The target is a nucleotide modification associated domain-containing protein from Prokaryotic dsDNA virus sp.

Target sequence: MTRKKMESLIQKIFSQIQKMREAGQKEYARKTSNAFANFERVADHIECTREKVLMVYLLKHIDGISSYVNGHKSQREDVRGRITDAIVYLCLLWGMVEDDGKKSRNAKYLKEIKNG

Starting nanobody, numbered sequentially along the chain: QVQLQESGGGLVQPGGSLRLSCAASGSTSNINGIGWYRQVPGKERELVATIIGDDLTNFADSARGRFTISRGNAKNTVYLQMNNLKPEDTAVYYCWSRKLLSLGDGTWGQGTQVTVSS

Folding the sequences together gives this model.
């Protein structure tokens, strides 16, 4: 694996992830615009945070990746599917972090208005 | 909610060719992985050829150079072209698919028999 080939692979991985997300959005567009809806529904049901729900799902995929790393490569499913899922979950987690930052700034702004 | 239907198996002489087809139906919009595994009785199922996304292919060493894998125009069909078949290729061939972000190991078809014998 050369450095140039690795750079090209990274670009391809993210391009394909984006294509798959766009296809899924077309299928589910009528139901909700909230990217975190399923995490929030499960979190409400079991009384935890949406980030904890995401981590549970991510760890399932990490278990699969660990099996590949520790097991015979020819006997496993194509591990790249599990790797793809882990990347997507980490991107979603990053999105939750961005969302929490906006939520905190909005709460501060509203508090300043009330005190004014 | 994905159903997989294989076709194209059969009996062929050494050196011959077969083309396997797999059609995916149901909720197929987020299929990330699709491809072919095979199983010889008494042995574990093994990867033959898979595609992640549109075109990130992978082949078992035994298949490399002899087999090709491709997706149909709608991306709900996968084909395995098997050339220069050997008796060692005799197995039940299973179509496999997996949705993006699925917690499970994916979905399997019922299998199609490939027999390479003179």
């Amino acid at each position: 694996m050369t450095r140039k080939k690795m750079e090209s692979l990274i670009q391809k991985i993210f391009s394909q992830i984006q294509k798959m997300r766009e296809a899924g959005q077309k299928e589910y567009a009528r139901k909700t615009s909230n990217a975190f809806a399923n995490f929030e529904r499960v979190a409400d049901h079991i009384e935890c945070t949406r980030e904890k729900v995401l981590m549970v799902y991510l760890l399932k995929h990490i278990d699969g990746i660990s099996s590949y790393v520790n097991g015979h490569k020819s006997q496993r499913e194509d591990v790249r599917g599990r790797i793809t899922d882990a990347i997507v979950y980490l991107c979603l987690l990053w999105g939750m972090v961005e969302d929490d930052g906006k939520k905190s700034r909005n709460a501060k702004y509203l508090k300043e208005i009330k005190n004014g | 909610q994905v159903q997989l239907q294989e076709s194209g198996g059969g009996l062929v002489q050494p050196g011959g060719s077969l083309r396997l087809s797999c059609a995916a139906s149901g909720s197929t919009s987020n299929i990330n992985g699709i491809g072919w595994y095979r199983q010889v009785p008494g042995k574990e199922r093994e990867l033959v050829a898979t595609i992640i996304g549109d075109d990130l292919t992978n082949f078992a060493d035994s298949a490399r150079g002899r087999f090709t894998i491709s997706r149909g125009n709608a991306k709900n069909t996968v084909y395995l072209q098997m050339n220069n078949l050997k008796p060692e290729d005799t197995a039940v061939y299973y179509c496999w698919s997996r949705k993006l972000l699925s917690l499970g190991d994916g979905t399997w078809g019922q299998g199609t028999q490939v027999t390479v014998s003179s």

All structures and outcomes here are computed, and none has been tested in the laboratory.

We begin with N32->D/L101->F/L103->A. Binder N32 rests on target M20. In CDR3, L101 lies against target D85, V88 and Y89, and L103 against Y57 and K60. The mutant ranks far below the starting design, our first reference, and has no reliable pose. Disturbing both leucines may spoil the packing, but the added charge could also be responsible.

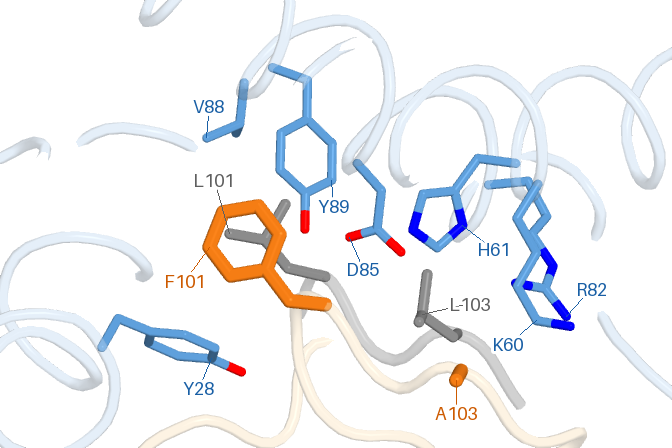
L101->F/L103->A near target K60, V88 and Y89, with old side chains gray, new ones orange and target residues blue. Here and below, any dashes link polar atoms that lie close in one sampled model; a bond that most other predictions lack is treated as absent in the text.

Next is N58->R/R98->K. Binder N58, in CDR2, only grazes target D78 and R80, while R98, in CDR3, pairs with target D85 close to the like-charged R82. Predicted binding is stronger, and this becomes the reference. R58 forms a salt bridge with target D78 and a hydrogen bond to the K73 backbone, and K98 keeps the bridge to D85. The new charge pair is a plausible cause, though neither substitution is tested alone.

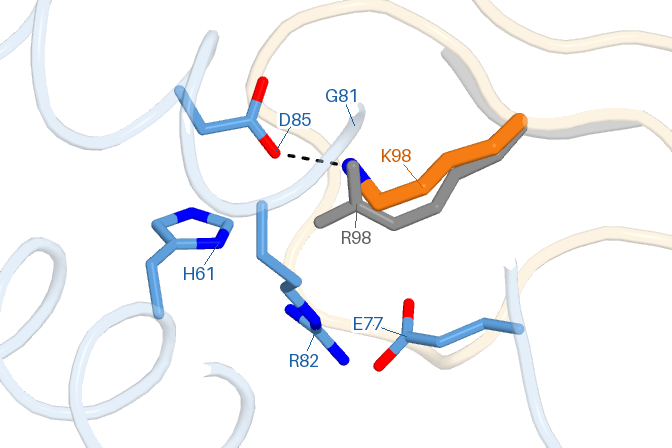
R98->K beside target G81, R82 and D85.

In D55->S/L100->I, binder D55 starts with a salt bridge to target K12 and a hydrogen bond to Q16, and L100 touches target T84. The pair is predicted to be tolerated, with no real gain, so the reference stays. S55 hardly reaches its former partners, and I100 meets target M20. The K12 bridge may be dispensable, or the two effects may cancel.

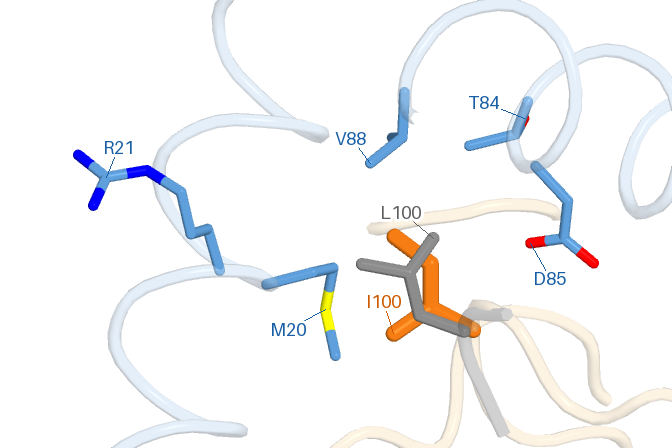
L100->I among target M20, T84 and V88.

Now take S29->F/S102->G/L103->G. Binder S29, in CDR1, hydrogen-bonds to target E27, and S102 brushes H61, R82 and D85. L103 covers target Y57, K60 and H61, with its backbone bonded to R82. The calculation strongly disfavors this mutant and cannot place it with confidence. The glycines may loosen CDR3 while removing a hydrophobic contact, and F29 may add to the cost.

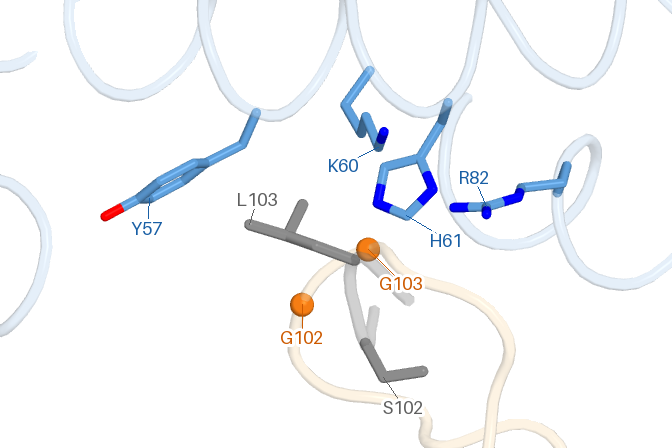
S102->G/L103->G laid onto the reference pose, near target Y57, K60, H61 and R82.

D54->E lengthens a CDR2 side chain that pairs with target K19, at a position whose backbone bonds to Q16. The ranking is essentially unchanged, and we keep the reference. E54 makes both interactions, so either acid appears able to reach the flexible lysine.

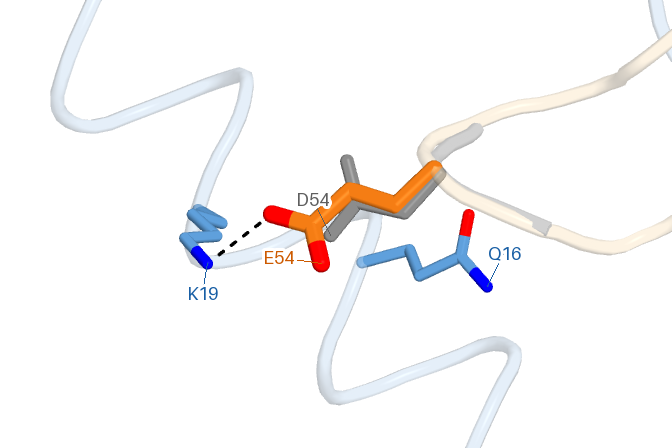
D54->E with target Q16 and K19.

With R58->Q/L101->F/D105->Y, we alter binder R58, bridged to target D78; L101, seated on D85, V88 and Y89; and D105, bridged to R82 but near the like-charged E77. Predicted affinity is far lower, and no dependable pose emerges. Removing both salt bridges could explain this, as could the bulkier ring at 101.

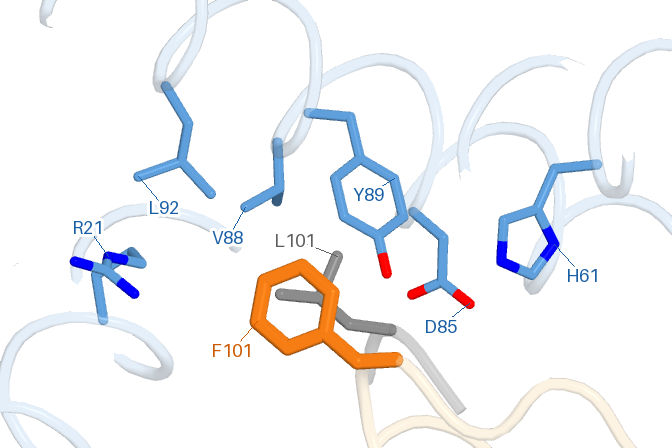
L101->F near target D85, V88 and Y89.

Consider L56->I/T57->S/L101->K. Binder L56 leans on target K12 and Q16 and bonds through its backbone to R80, which T57 scarcely touches. L101 sits on target V88 and Y89, its backbone bonded to D85. This mutant ranks much lower, with its placement uncertain. Lysine probably suits that nonpolar patch poorly. Every replacement of L101 accompanies a large drop, although always alongside other substitutions.

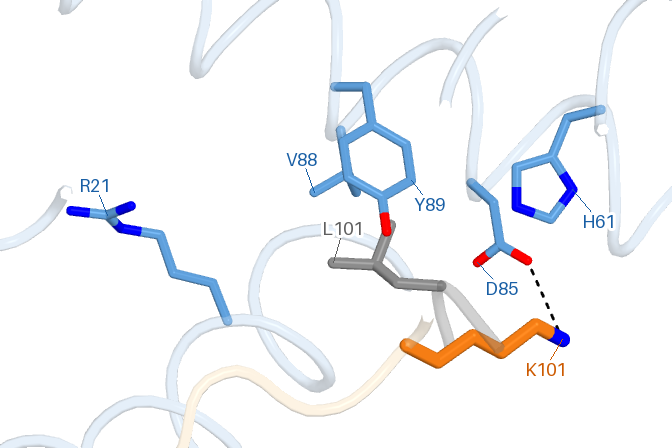
L101->K near target R21, D85, V88 and Y89.

K99->P changes a CDR3 residue that makes only glancing contact with target D85. It is predicted to be damaging. P99 has no consistent target contact, although binder N32 now reaches T84 and the L101 backbone bonds to Y89. The contacts do not explain the loss; proline may constrain the loop unfavorably.

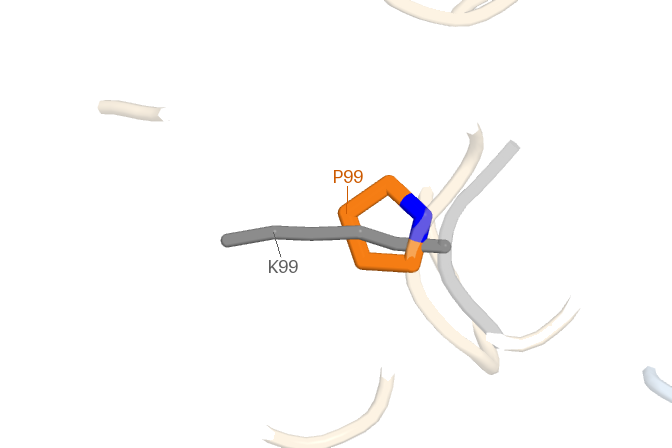
K99->P, with no target residue close enough to be drawn.

We turn to T50->Y/I52->R/S102->N. In CDR2, T50 hydrogen-bonds to target D78 and I52 fits against D78 and R80, while binder S102 lightly touches H61, R82 and D85. Predicted binding is much weaker, without a trustworthy pose. Tyrosine may crowd D78, and arginine would put positive charge beside R80, but we cannot separate the effects.

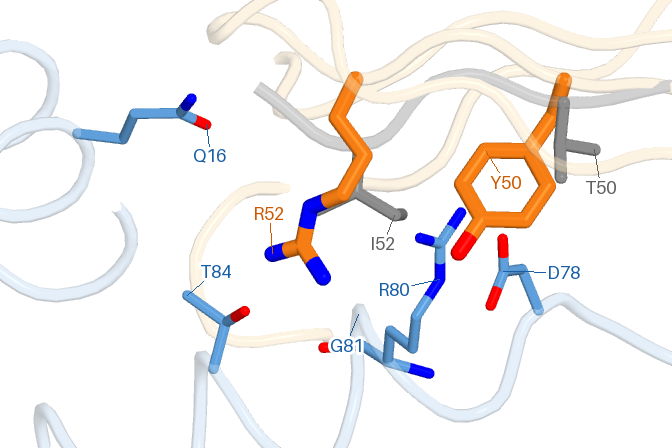
T50->Y/I52->R laid onto the reference pose, near target D78, R80 and T84.

In G53->L/D54->E/S102->L, binder G53 is initially just in reach of target Q16, D54 pairs with K19, and S102 skims H61, R82 and D85. The calculation favors this mutant, and it becomes the reference. L53 nestles against target Q16, I17, M20 and T84, E54 retains the K19 bridge, and the L102 backbone bonds to R82. Since D54->E alone is neutral, filling the partly hydrophobic space at 53 is a likely explanation, though unproven.

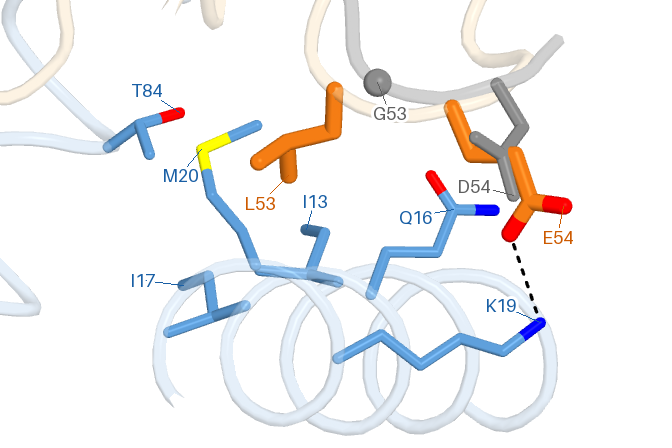
G53->L/D54->E against target Q16, I17, K19, M20 and T84.

Next comes I52->L/R58->Y/L100->M. Binder I52 contacts target D78 and R80, R58 bridges to D78 and lies along R80, and L100 now touches M20. The mutant falls far below the reference. M100 still meets M20, but L52 holds only R80, and Y58 barely reaches it. Both positions lose D78, which suggests that this target acid is an important anchor.

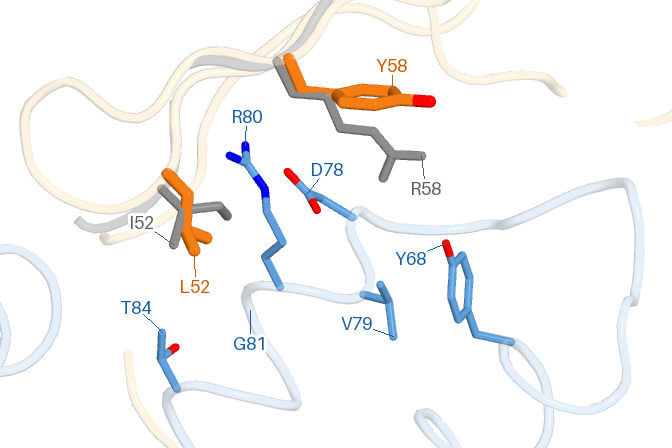
I52->L/R58->Y around target D78 and R80.

D55->S/L56->Y/L103->I involves binder D55, bonded to target K12 and Q16; L56, resting on K12; and L103, on Y57, K60 and H61. Predicted affinity is much lower. Y56 adds target L9, but S55 gives up its polar bonds and I103 loses H61 and the backbone bond to R82. Binder L53 also leaves target I17, while the framework picks up Q75. The nanobody seems to shift, perhaps to accommodate Y56 or I103, since D55->S is tolerated in an earlier pair.

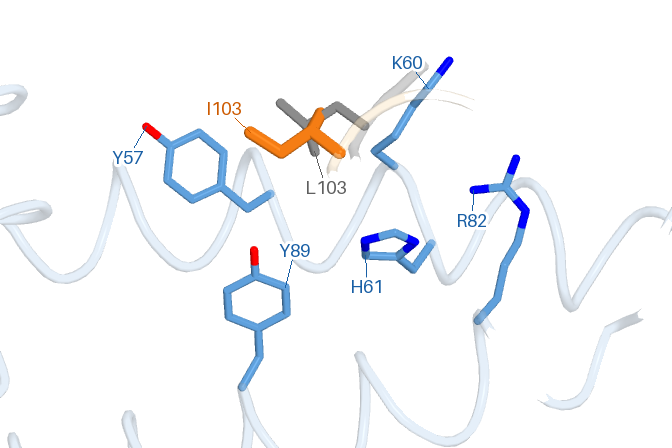
L103->I near target Y57, K60, H61 and R82.

K98->S shortens the binder side chain that bridges to target D85 and lies against R82. The substitution is predicted to be severely damaging, and no convincing pose remains. Arginine and lysine both reach D85, so a long, positive side chain appears to be needed here, despite the neighboring R82.

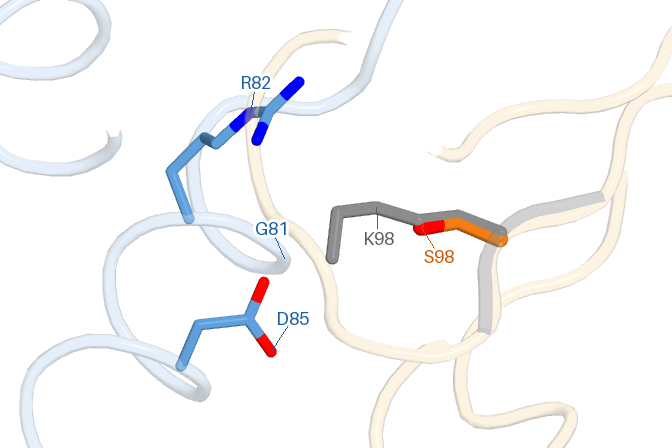
K98->S laid onto the reference pose, beside target G81, R82 and D85.

L102->S/G104->S changes two CDR3 residues whose backbones bond to target R82. The mutant ranks about level with the reference, which we retain. S104 keeps its bond, while S102 returns to marginal contact. Leucine at 102 thus seems to add little, pointing again to L53 for the earlier gain.

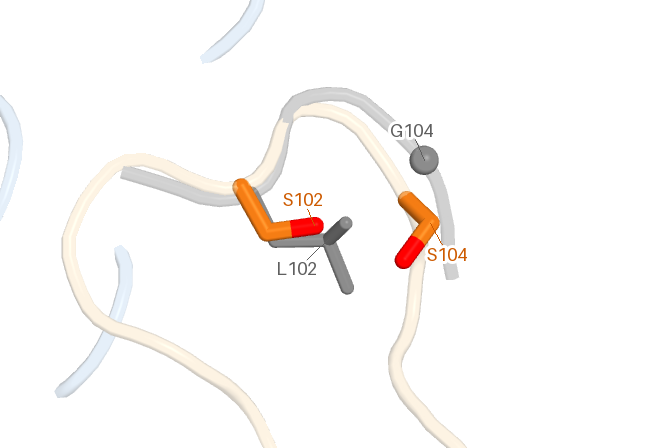
L102->S/G104->S, with no target residue near enough to be shown.

L100->W enlarges the CDR3 residue that touches target M20. This is predicted to be advantageous, and it gives us a new reference. W100 spreads over target I17, R21, T84 and V88. Binder L53 gains target I13 and W96 bonds to E77, although some contacts go, including that of binder L103 with H61. The broad indole probably fills a space between helices that leucine, isoleucine and methionine only partly occupy.

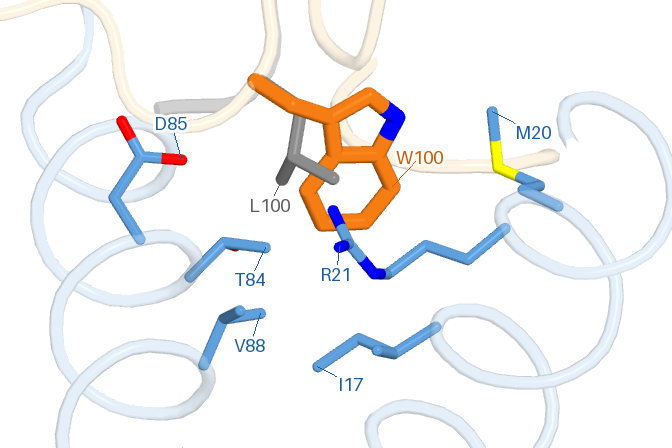
L100->W among target I17, R21, T84 and V88.

S29->F replaces the CDR1 serine that hydrogen-bonds to target E27. Predicted binding is weaker. F29 still touches E27 but has no hydroxyl to offer it, and binder L53 loses target I13 while W96 loses its bond to E77. A small polar residue seems the better partner for this glutamate.

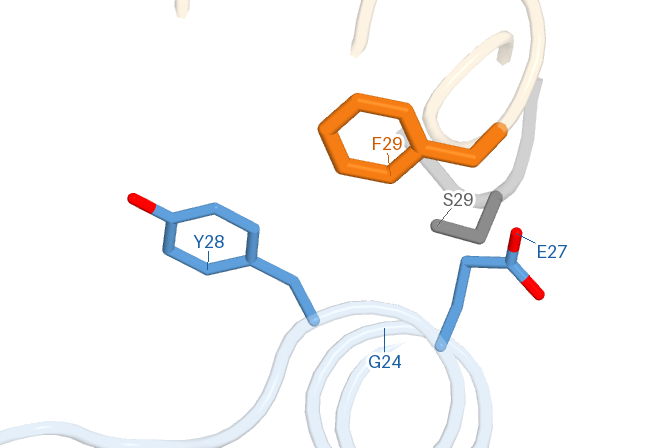
S29->F beside target G24, E27 and Y28.

The best design overall carries G53->L/D54->E/N58->R/R98->K/L100->W/S102->L. It ranks far above the start, with a confidently predicted interface.

Final sequence: QVQLQESGGGLVQPGGSLRLSCAASGSTSNINGIGWYRQVPGKERELVATIILEDLTRFADSARGRFTISRGNAKNTVYLQMNNLKPEDTAVYYCWSKKWLLLGDGTWGQGTQVTVSS

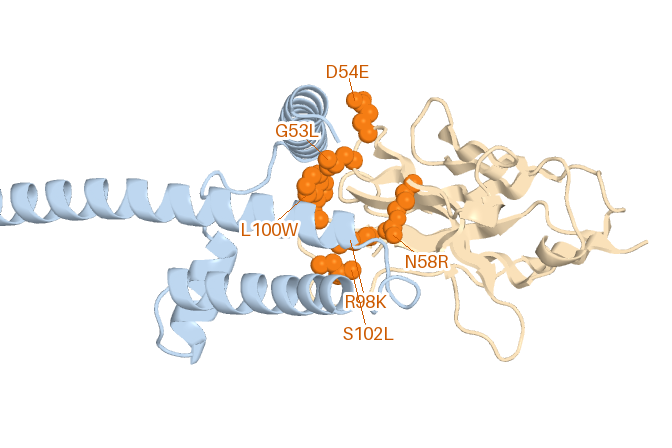
The final complex, with the target pale blue, the binder pale orange and side chains that differ from the start as orange spheres.

So what does this target want? The predictions favor positive side chains facing its acids: binder K98 at target D85 and, less directly tested, R58 at D78. They favor hydrophobic bulk around target I17, with tryptophan at binder position 100 and probably leucine at 53. They also favor keeping S29 for target E27 and, judging from combined substitutions, L101 on V88 and Y89, L103 on Y57 and K60, and T50 and I52 by D78. Either acid serves at binder 54, and serine or leucine at 102. The calculation argues against serine at 98, proline at 99 and phenylalanine at 29, and more tentatively against crowding target D78 or replacing the binder's leucines at 101 and 103.